# Shaping a nanobody against a Paracoccus aldolase

A surface rich in alanine and serine offers few large side chains to hold, and acidic residues scattered through it are costly to bury without polar partners. Such a site lies on the target here, 2,4-dihydroxyhept-2-ene-1,7-dioic acid aldolase from Paracoccus. All structures and binding outcomes below are computed predictions, with no measurements behind them.

Target sequence: MARPFAGGSGMRLSAHLPTTRPVPIMTTAARHFAHKVAVEQDEGSARIAFPGGTGVMTADAAGLALMIEAESAEAAERVRQVFEGHLLRFAHRESPKPLVWTEIQPAPPL

Starting nanobody: QVQLQESGGGLVQPGGSLRLSCAASGRTSGAISVSWFRQAPGKEREFVAVAHWSGGITFYADSVQGRFTVSRDDAKNTVYLQMNSLKPEDTAVYYCAILVGLGLGSSTVYWGQGTQVTVSS

Predicted structure:
Amino acid sequence: MARPFAGGSGMRLSAHLPTTRPVPIMTTAARHFAHKVAVEQDEGSARIAFPGGTGVMTADAAGLALMIEAESAEAAERVRQVFEGHLLRFAHRESPKPLVWTEIQPAPPL
Amino acid sequence: QVQLQESGGGLVQPGGSLRLSCAASGRTSGAISVSWFRQAPGKEREFVAVAHWSGGITFYADSVQGRFTVSRDDAKNTVYLQMNSLKPEDTAVYYCAILVGLGLGSSTVYWGQGTQVTVSS
């Protein structure tokens, strides 16, 4: 299990992107970002190492479950703008609405 | 090709616990993820949790984070949702669903029939 960011005012955000095409959207996004940053992916998930934070997506039955872990609120907002912006563009054929992001509390270390 | 059957729902008091089961039968080769959704009367179905089929990654909706846990028993082909510290707001029909890859970027979803969870004094 990945450790949460240590120190300071680290932040975790989550959202859900409804889509009937979660795997193609995830794959397109992962391929796009892999040109610039480290990306780990498999057939159902991807982890993107943005500057200042990490974006994670997992395909589910109704779309993509999304999480951002960032070293600060400011970093989280920068990652959110880039991460959400690209996902909405790749899903444009479904006319997605802006995502609702919720701050979640860091889970205790297991 | 996959059939899902939920069980374990029921009536429970606030603060109580339930464990839902989702038994899969049929061919699960190509499974990508298994997820739980819930639908309360008059509301749209809402995401609860997703677990990657190969393990390692699990996401929870904020409203259940820290209270619900997904696990899987591969030998029984069964996925569980452990629900602790239940609140009246958790009252809903709970559905499990499996996302299965069909190759060439296609996928399909199989849904269970749902199981009712009621949290009430």
């Amino acid at each position: 299990m990945a450790r949460p960011f240590a120190g300071g005012s680290g932040m975790r955000l989550s959202a859900h992107l409804p889509t009937t095409r979660p795997v193609p959207i995830m794959t397109t996004a992962a391929r796009h970002f892999a040109h610039k940053v480290a990306v780990e992916q498999d057939e159902g998930s991807a982890r993107i190492a943005f500057p200042g934070g990490t974006g994670v997506m997992t395909a589910d039955a109704a779309g993509l479950a999304l999480m951002i872990e960032a070293e600060s609120a400011e970093a989280a907002e920068r990652v959110r703008q880039v991460f959400e912006g690209h996902l909405l563009r790749f899903a444009h054929r479904e006319s997605p609405k802006p995502l609702v992001w919720t701050e979640i509390q860091p889970a205790p270390p297991l | 090709q996959v059939q899902l059957q939920e069980s374990g729902g029921g009536l429970v008091q606030p603060g109580g616990s339930l464990r839902l089961s989702c038994a899969a039968s049929g061919r699960t080769s190509g499974a990508i993820s298994v997820s739980w959704f819930r639908q309360a009367p008059g509301k749209e179905r809402e995401f609860v949790a997703v677990a990657h089929w190969s393990g390692g990654i699990t996401f929870y909706a904020d409203s259940v984070q820290g209270r619900f846990t997904v696990s899987r028993d591969d030998a029984k082909n069964t996925v569980y949702l452990q629900m602790n510290s239940l609140k009246p707001e958790d009252t809903a029909v709970y559905y499990c669903a499996i996302l299965v890859g069909l190759g060439l970027g296609s996928s399909t979803v199989y849904w269970g029939q749902g199981t009712q969870v009621t949290v009430s004094s």

Numbering is sequential along each chain, rather than by an antibody scheme. At the outset, the nanobody's Phe37, Val50, Leu99, Val109 and Trp111 gather around the target's Asp60–Ala62 loop, while its Phe59 lies across neighbouring strands. Each round alters the working design, the best so far, and is judged against it.

## The binding loops and the target's strands

In round 1, predicted engagement of the target by the S33P+H52V+F59I variant wanes sharply. Originally, the binder's Ser33 hydrogen-bonds to the backbone of target Ala59, its His52 bonds to target Asp42, and its Phe59 covers target Val56, Thr58 and Ala65–Met67. The variant has no reliable docking position. Two polar groups and an aromatic ring disappear together, so no single loss can be blamed.

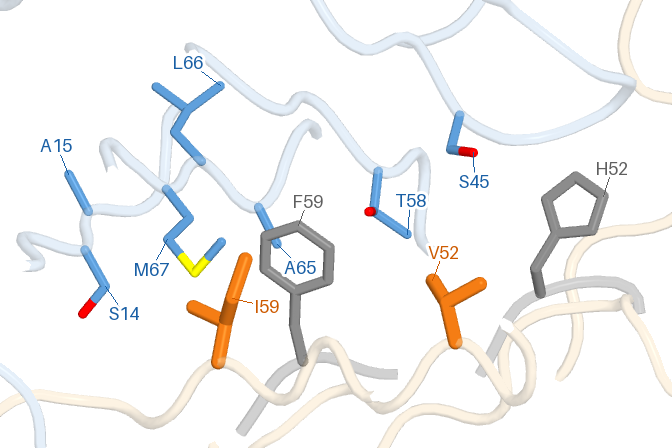
F59I and H52V near target Ser45, Thr58 and Met67, with old side chains gray, new ones orange and target residues blue. Only one of the repeated predictions is pictured each time, with dashes for its possible hydrogen bonds; some don't hold up in repeat predictions, and the text doesn't count them.

In round 2, S54N+I57L+V109E yields a binder predicted to grip more firmly. In CDR2, Asn54 makes no lasting contact, and Leu57 only grazes target Ser45. In CDR3, Glu109 rests on target Ala61 as valine did. The binder's Ser35 loses a hydrogen bond to the backbone of that alanine, and the contacts leave the gain unexplained. All three substitutions enter the working design.

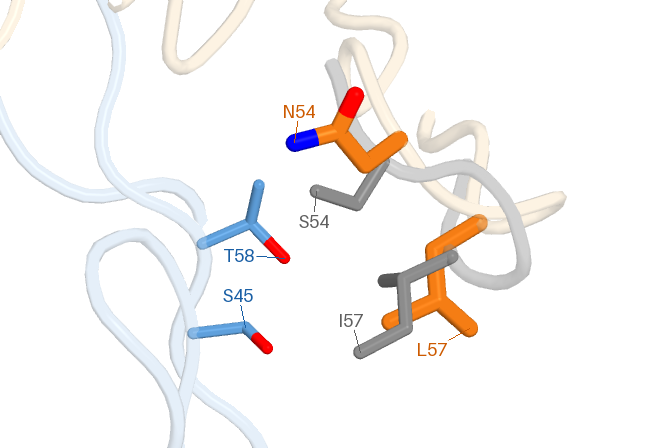
I57L and S54N with target Ser45 and Thr58.

Swapped into the working design in round 3, S33L severely impairs predicted binding. Leucine cannot replace this CDR1 serine's hydrogen bond to the backbone of target Ala59, and no dependable complex emerges. A small polar side chain probably fits this close approach better than a branched hydrocarbon.

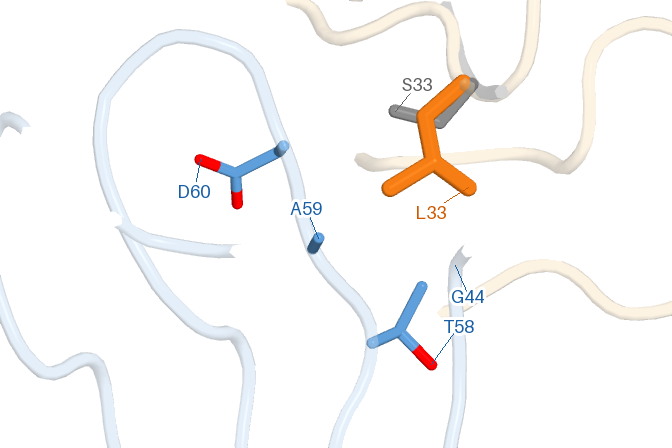
S33L laid onto the earlier pose, beside target Thr58, Ala59 and Asp60.

The round 4 variant, L99Y+G103P, has much lower predicted affinity. In CDR3, Leu99 lies against target Pro22, Ala59 and Asp60; tyrosine trades Pro22 for Ala61. Pro103 loses glycine's faint contact with target Glu43. Either the bulkier ring or the stiffened loop could be responsible.

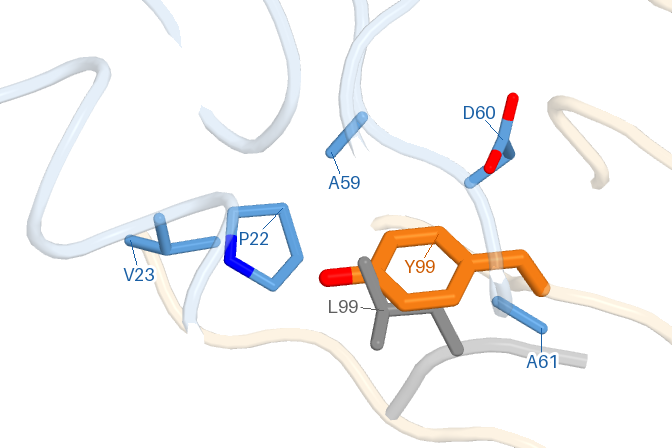
L99Y among target Pro22, Val23 and Ala59–Ala61.

In round 5, G55N renders the binder more potent in the prediction. Glycine at this CDR2 position has no stable contact, whereas asparagine hydrogen-bonds to target Ser45. The binder's His52 also meets Ser45, and its Phe59 gains target Leu66. The amide plausibly helps seat the loop, and it is carried forward.

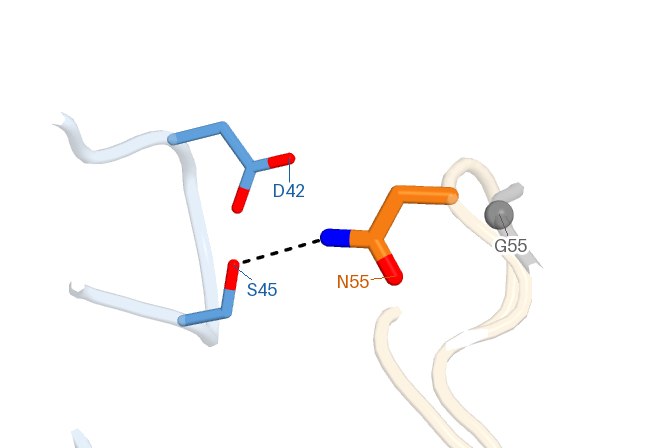
G55N near target Asp42 and Ser45.

The predicted effect of V50M+L99F+S106T on binding in round 6 is negative. In CDR2, Met50 keeps valine's contact with target Thr58 but exchanges Asp60 for Ala65. In CDR3, Phe99 adds target Pro22, Val23 and Ala61, while Thr106, like serine, just brushes Glu43. Other contacts form, but the binder's framework Phe47 leaves target Asp60 and Ala65. The extra bulk may disturb more packing than it supplies.

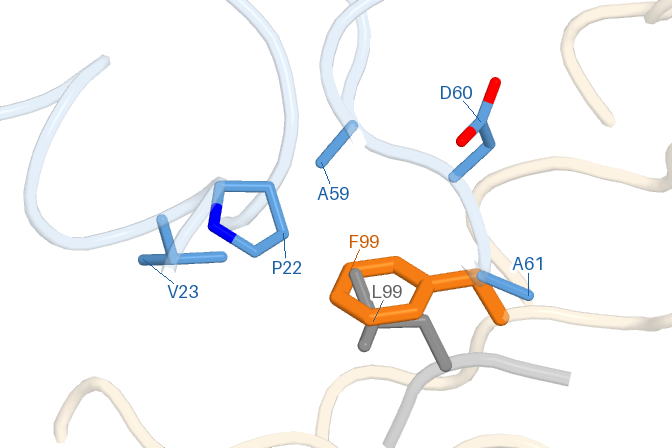
L99F with target Pro22, Val23 and Ala59–Ala61.

Modelled engagement by the L57V+L102Q variant weakens in round 7. The binder's Leu57 lightly touches target Val56 and Thr58, and its Leu102 grazes Glu43; neither replacement holds a contact. The bond from binder Asn55 to target Ser45 also goes, suggesting that peripheral residues can support their neighbours' interactions.

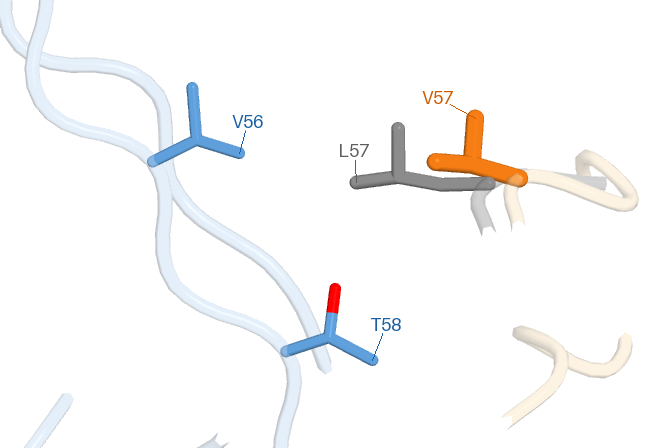
L57V beside target Val56 and Thr58.

## Around the target's acidic residues

In round 8, S33D+V50I+L99F yields a binder expected to grip far less firmly. The model cannot place it with confidence. The original serine bonds to target Ala59, and both the valine and the leucine touch target Asp60. Aspartate normally cannot donate serine's hydrogen bond and may be repelled by Asp60, although the two enlargements could also contribute.

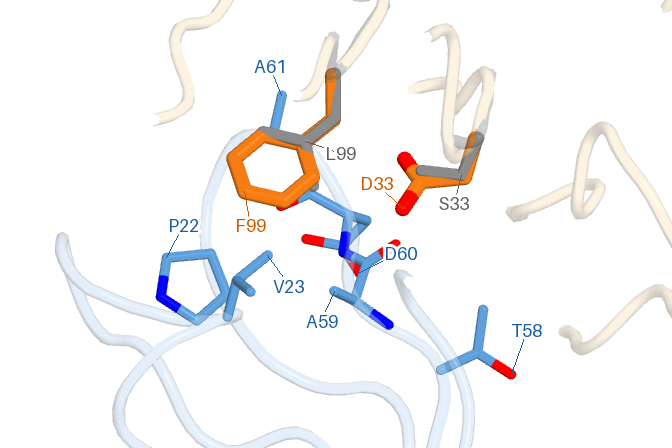
L99F and S33D laid onto the earlier pose, near target Pro22 and Thr58–Ala61.

Introduced in round 9, V50F+F59D+L99I greatly impairs predicted binding, leaving no credible pose. A large ring replaces the valine beside target Thr58 and Asp60, while a charge replaces the ring covering target Val56–Thr58 and Ala65–Met67. Isoleucine also reshapes the side chain against target Ala59 and Asp60. Crowding and lost hydrophobic cover are both plausible causes.

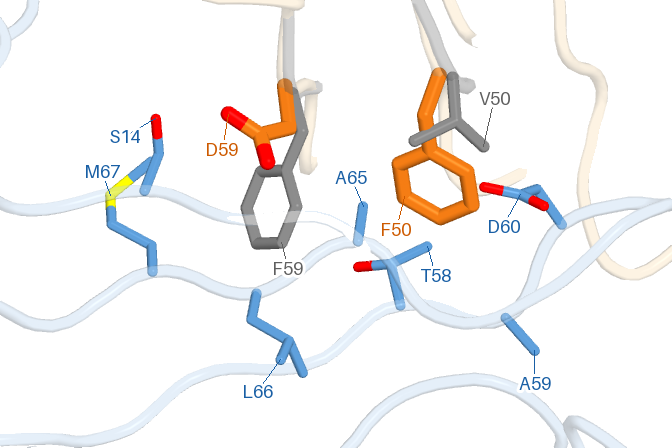
F59D and V50F laid onto the earlier pose, with target Thr58, Asp60 and Ala65–Met67.

For N55T+G101N in round 10, computed affinity is far lower. The binder docks differently, with Thr55 against target Met67 in place of asparagine's bond to Ser45. In CDR3, Asn101 hydrogen-bonds to target Glu43, which glycine scarcely reached. That new bond apparently does not compensate for the rearrangement.

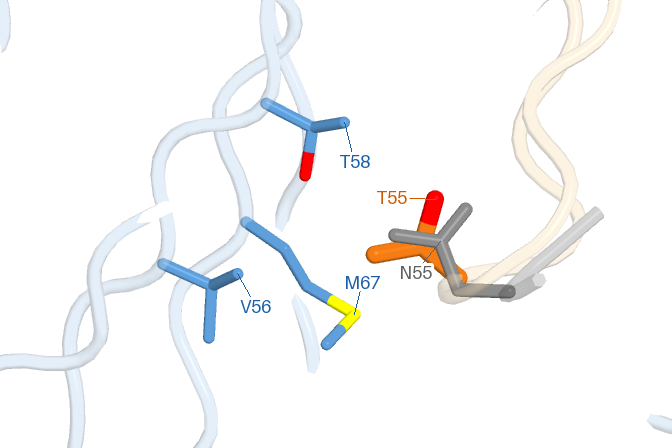
N55T near target Val56, Thr58 and Met67, with the old binder laid onto the new pose.

In round 11, I32T+W53F makes the binder more potent by prediction. CDR1's Thr32 gives up isoleucine's contacts with target Glu43 and Gly44, and neither aromatic at CDR2 position 53 has a lasting contact. The pose shifts: binder His52 now hydrogen-bonds to target Asp60, Phe47 moves from target His16 and Asp60 to Ala62, and Ser33 loses its bond to target Ala59. Pairing histidine with the carboxylate may account for the gain. Both substitutions are kept.

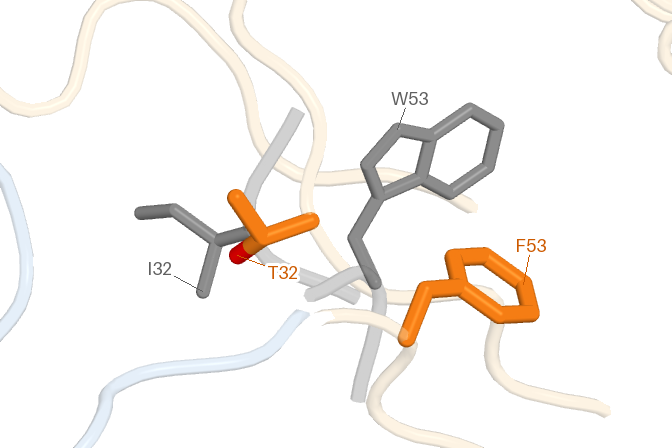
I32T and W53F, with the old binder laid onto the new pose and no target residue close enough to draw.

## CDR3 and the target's Ala61

The predicted effect of I98Q in round 12 is neutral. Isoleucine and glutamine both only skim target Ala61, so polarity seems to matter little at this CDR3 position. The working design keeps isoleucine.

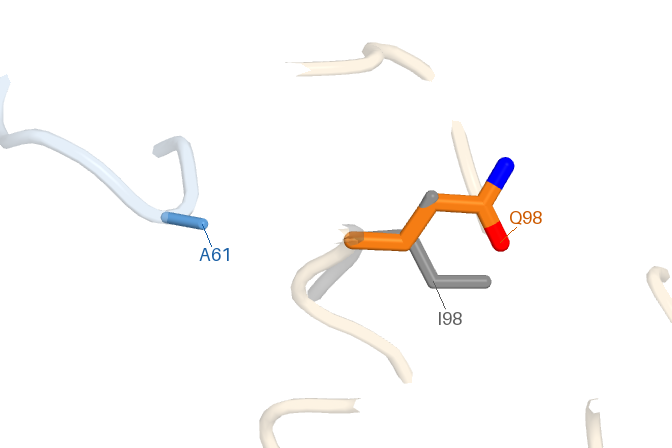
I98Q near target Ala61.

In round 13, predicted engagement by the L99A+G103L variant falls steeply. Alanine touches target Ala61 but abandons leucine's contacts with Ala59 and Asp60, while binder Leu103 presses against target Glu43. Lost packing and a hydrocarbon placed beside a charge could each be costly.

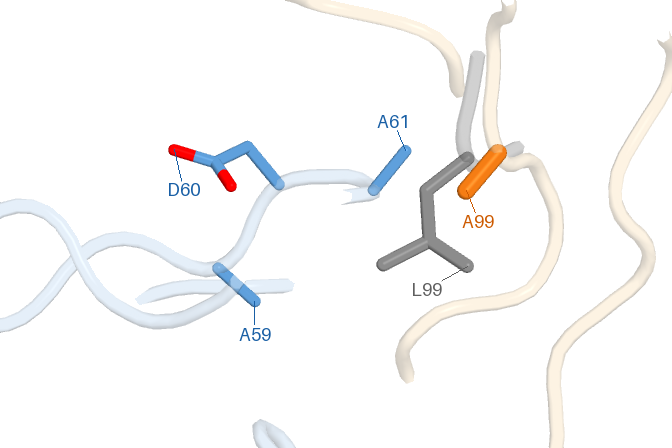
L99A beside target Ala59, Asp60 and Ala61.

In round 14, E109V yields a binder predicted to hold more firmly. Glutamate by now hardly reaches target Ala61, whereas the restored valine sits against it, although binder Leu99 loses target Ala59. A compact nonpolar group probably suits alanine's methyl better than a carboxylate near target Asp60 does. Valine is kept, a reminder that one member of a successful combination need not be helpful itself.

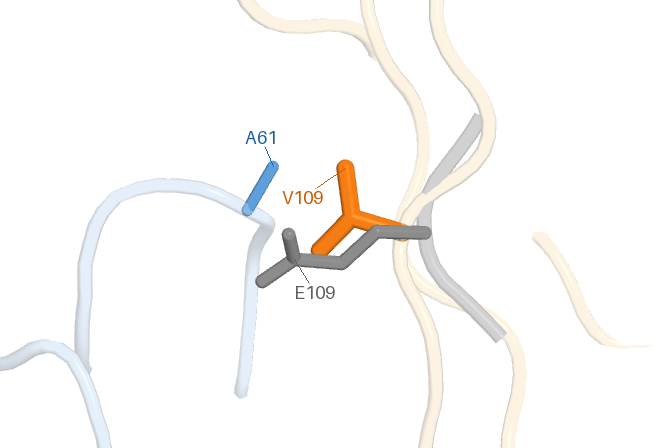
E109V beside target Ala61.

Swapped in for round 15, A97L strongly impairs modelled binding. At the base of CDR3, leucine makes full contact with target Ala61, which the binder's alanine only grazed. The likely explanation is that the larger side chain crowds the space this target loop occupies.

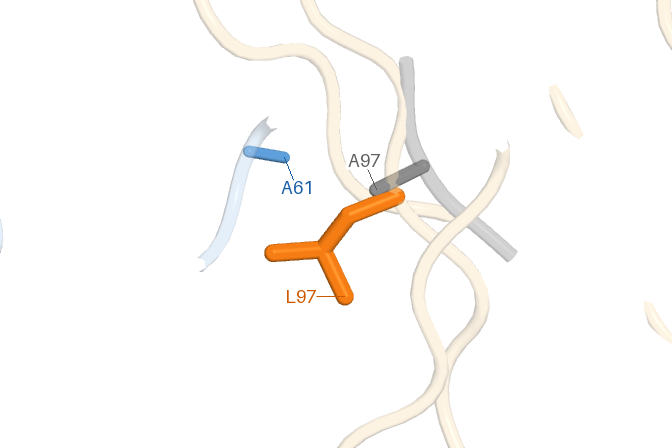
A97L next to target Ala61.

## The strand face and the loop's surroundings

The round 16 variant, F59Q, has much lower predicted affinity. In the current pose, the binder's Phe59 spans target Ser14, Ala15, His16 and Ala65; with glutamine, no trustworthy pose is found. This single substitution suggests that the strands need a broad nonpolar ring, consistent with the isoleucine and aspartate variants.

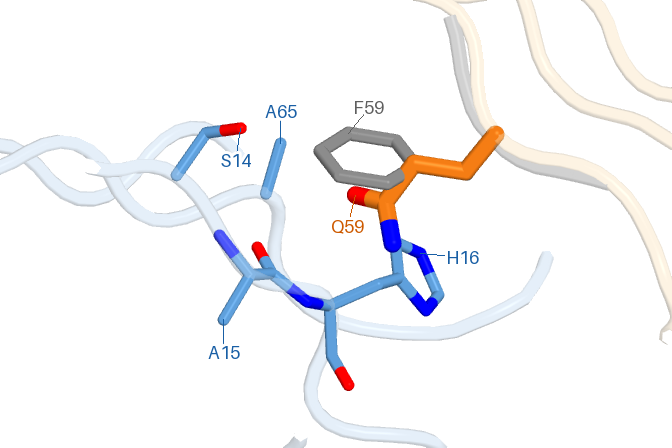
F59Q laid onto the earlier pose, with target Ser14–His16 and Ala65.

In round 17, T108R leaves predicted potency about the same. Neither side chain at this CDR3 position makes lasting contact, so the added positive charge appears to find no partner. Threonine stays.

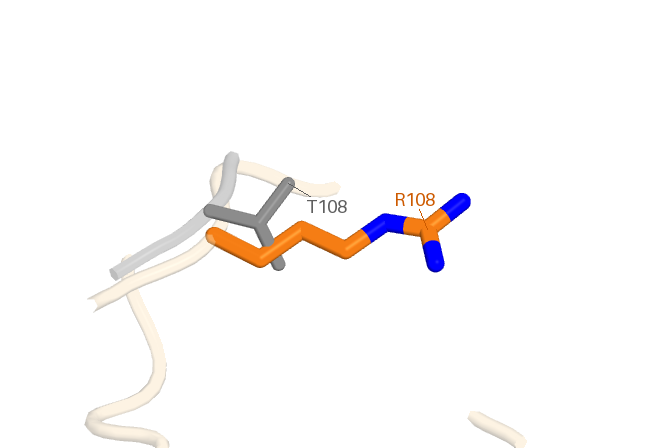
T108R, with no target residue close enough to draw.

The computed effect of S35H in round 18 is strongly negative. CDR1's Ser35 lies at the fringe of target Asp60–Ala62, whereas histidine contacts Ala61 and hydrogen-bonds to its backbone. However, the pose shifts, separating binder Leu57 from target Ser14 and binder Leu99 from target Ala61. The ring seems to make its bond at the expense of the overall fit.

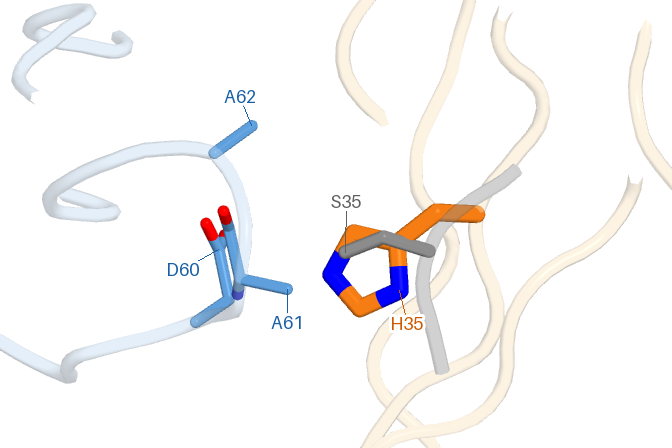
S35H beside target Asp60, Ala61 and Ala62.

In round 19, predicted engagement by the S35Q variant drops sharply. Serine's light contact with target Asp60–Ala62 gives way to an uncertain pose. Glutamine and histidine can both form hydrogen bonds, so their shared problem is probably size.

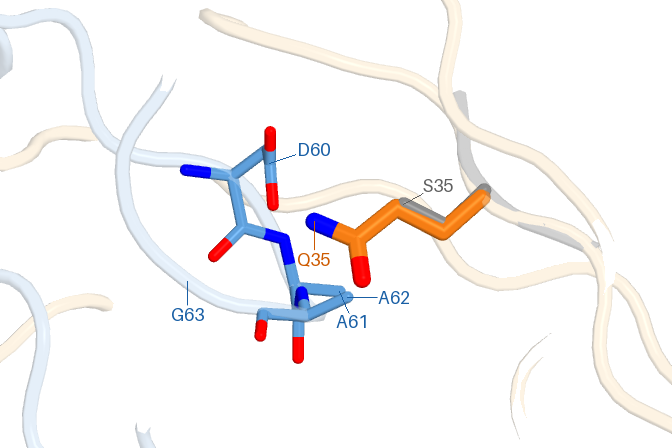
S35Q laid onto the earlier pose, near target Asp60–Gly63.

## What the target asks of a binder

The best design is that of round 14, carrying I32T+W53F+S54N+G55N+I57L. It is predicted to bind far better than the starting nanobody, with a confidently modelled interface.

Final nanobody: QVQLQESGGGLVQPGGSLRLSCAASGRTSGATSVSWFRQAPGKEREFVAVAHFNNGLTFYADSVQGRFTVSRDDAKNTVYLQMNSLKPEDTAVYYCAILVGLGLGSSTVYWGQGTQVTVSS

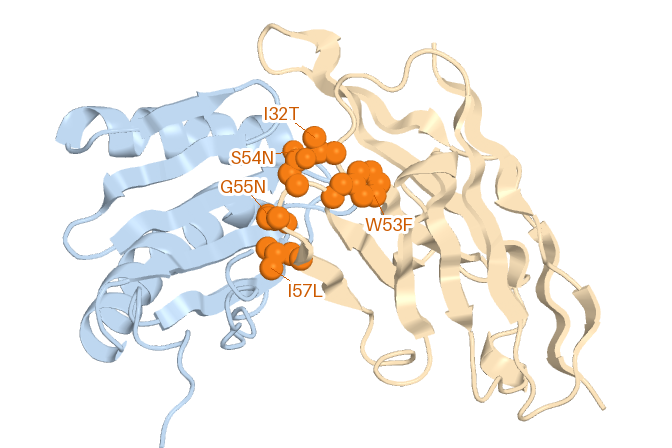
The whole final complex, with the target pale blue, the binder pale orange and side chains that differ from the start as orange spheres.

The predictions favor a close, mostly nonpolar fit around the target's Asp60–Ala62 loop, supplied by the binder's Phe37, Phe47, Val50, Leu99 and Val109. Binder His52 gives target Asp60 a hydrogen-bonding partner, and the backbone of binder Gly103 does the same for target Glu43. On the strands, the predictions favor an aromatic ring at binder position 59, with Leu57 alongside against target Ser14. Asparagine is preferred to glycine at binder position 55, although its bond to target Ser45 is absent from the final interface.

Binder positions 33, 35 and 97 are best kept small, while 98 and 108 each tolerate the replacement tried. Every variant that replaces Val50 or Leu99 fares worse in the predictions, though always with other substitutions present. The changes to avoid are a polar replacement for the binder's Phe59, a carboxylate at its position 109, and added bulk around the target's Ala61, even when that bulk brings a new contact or hydrogen bond.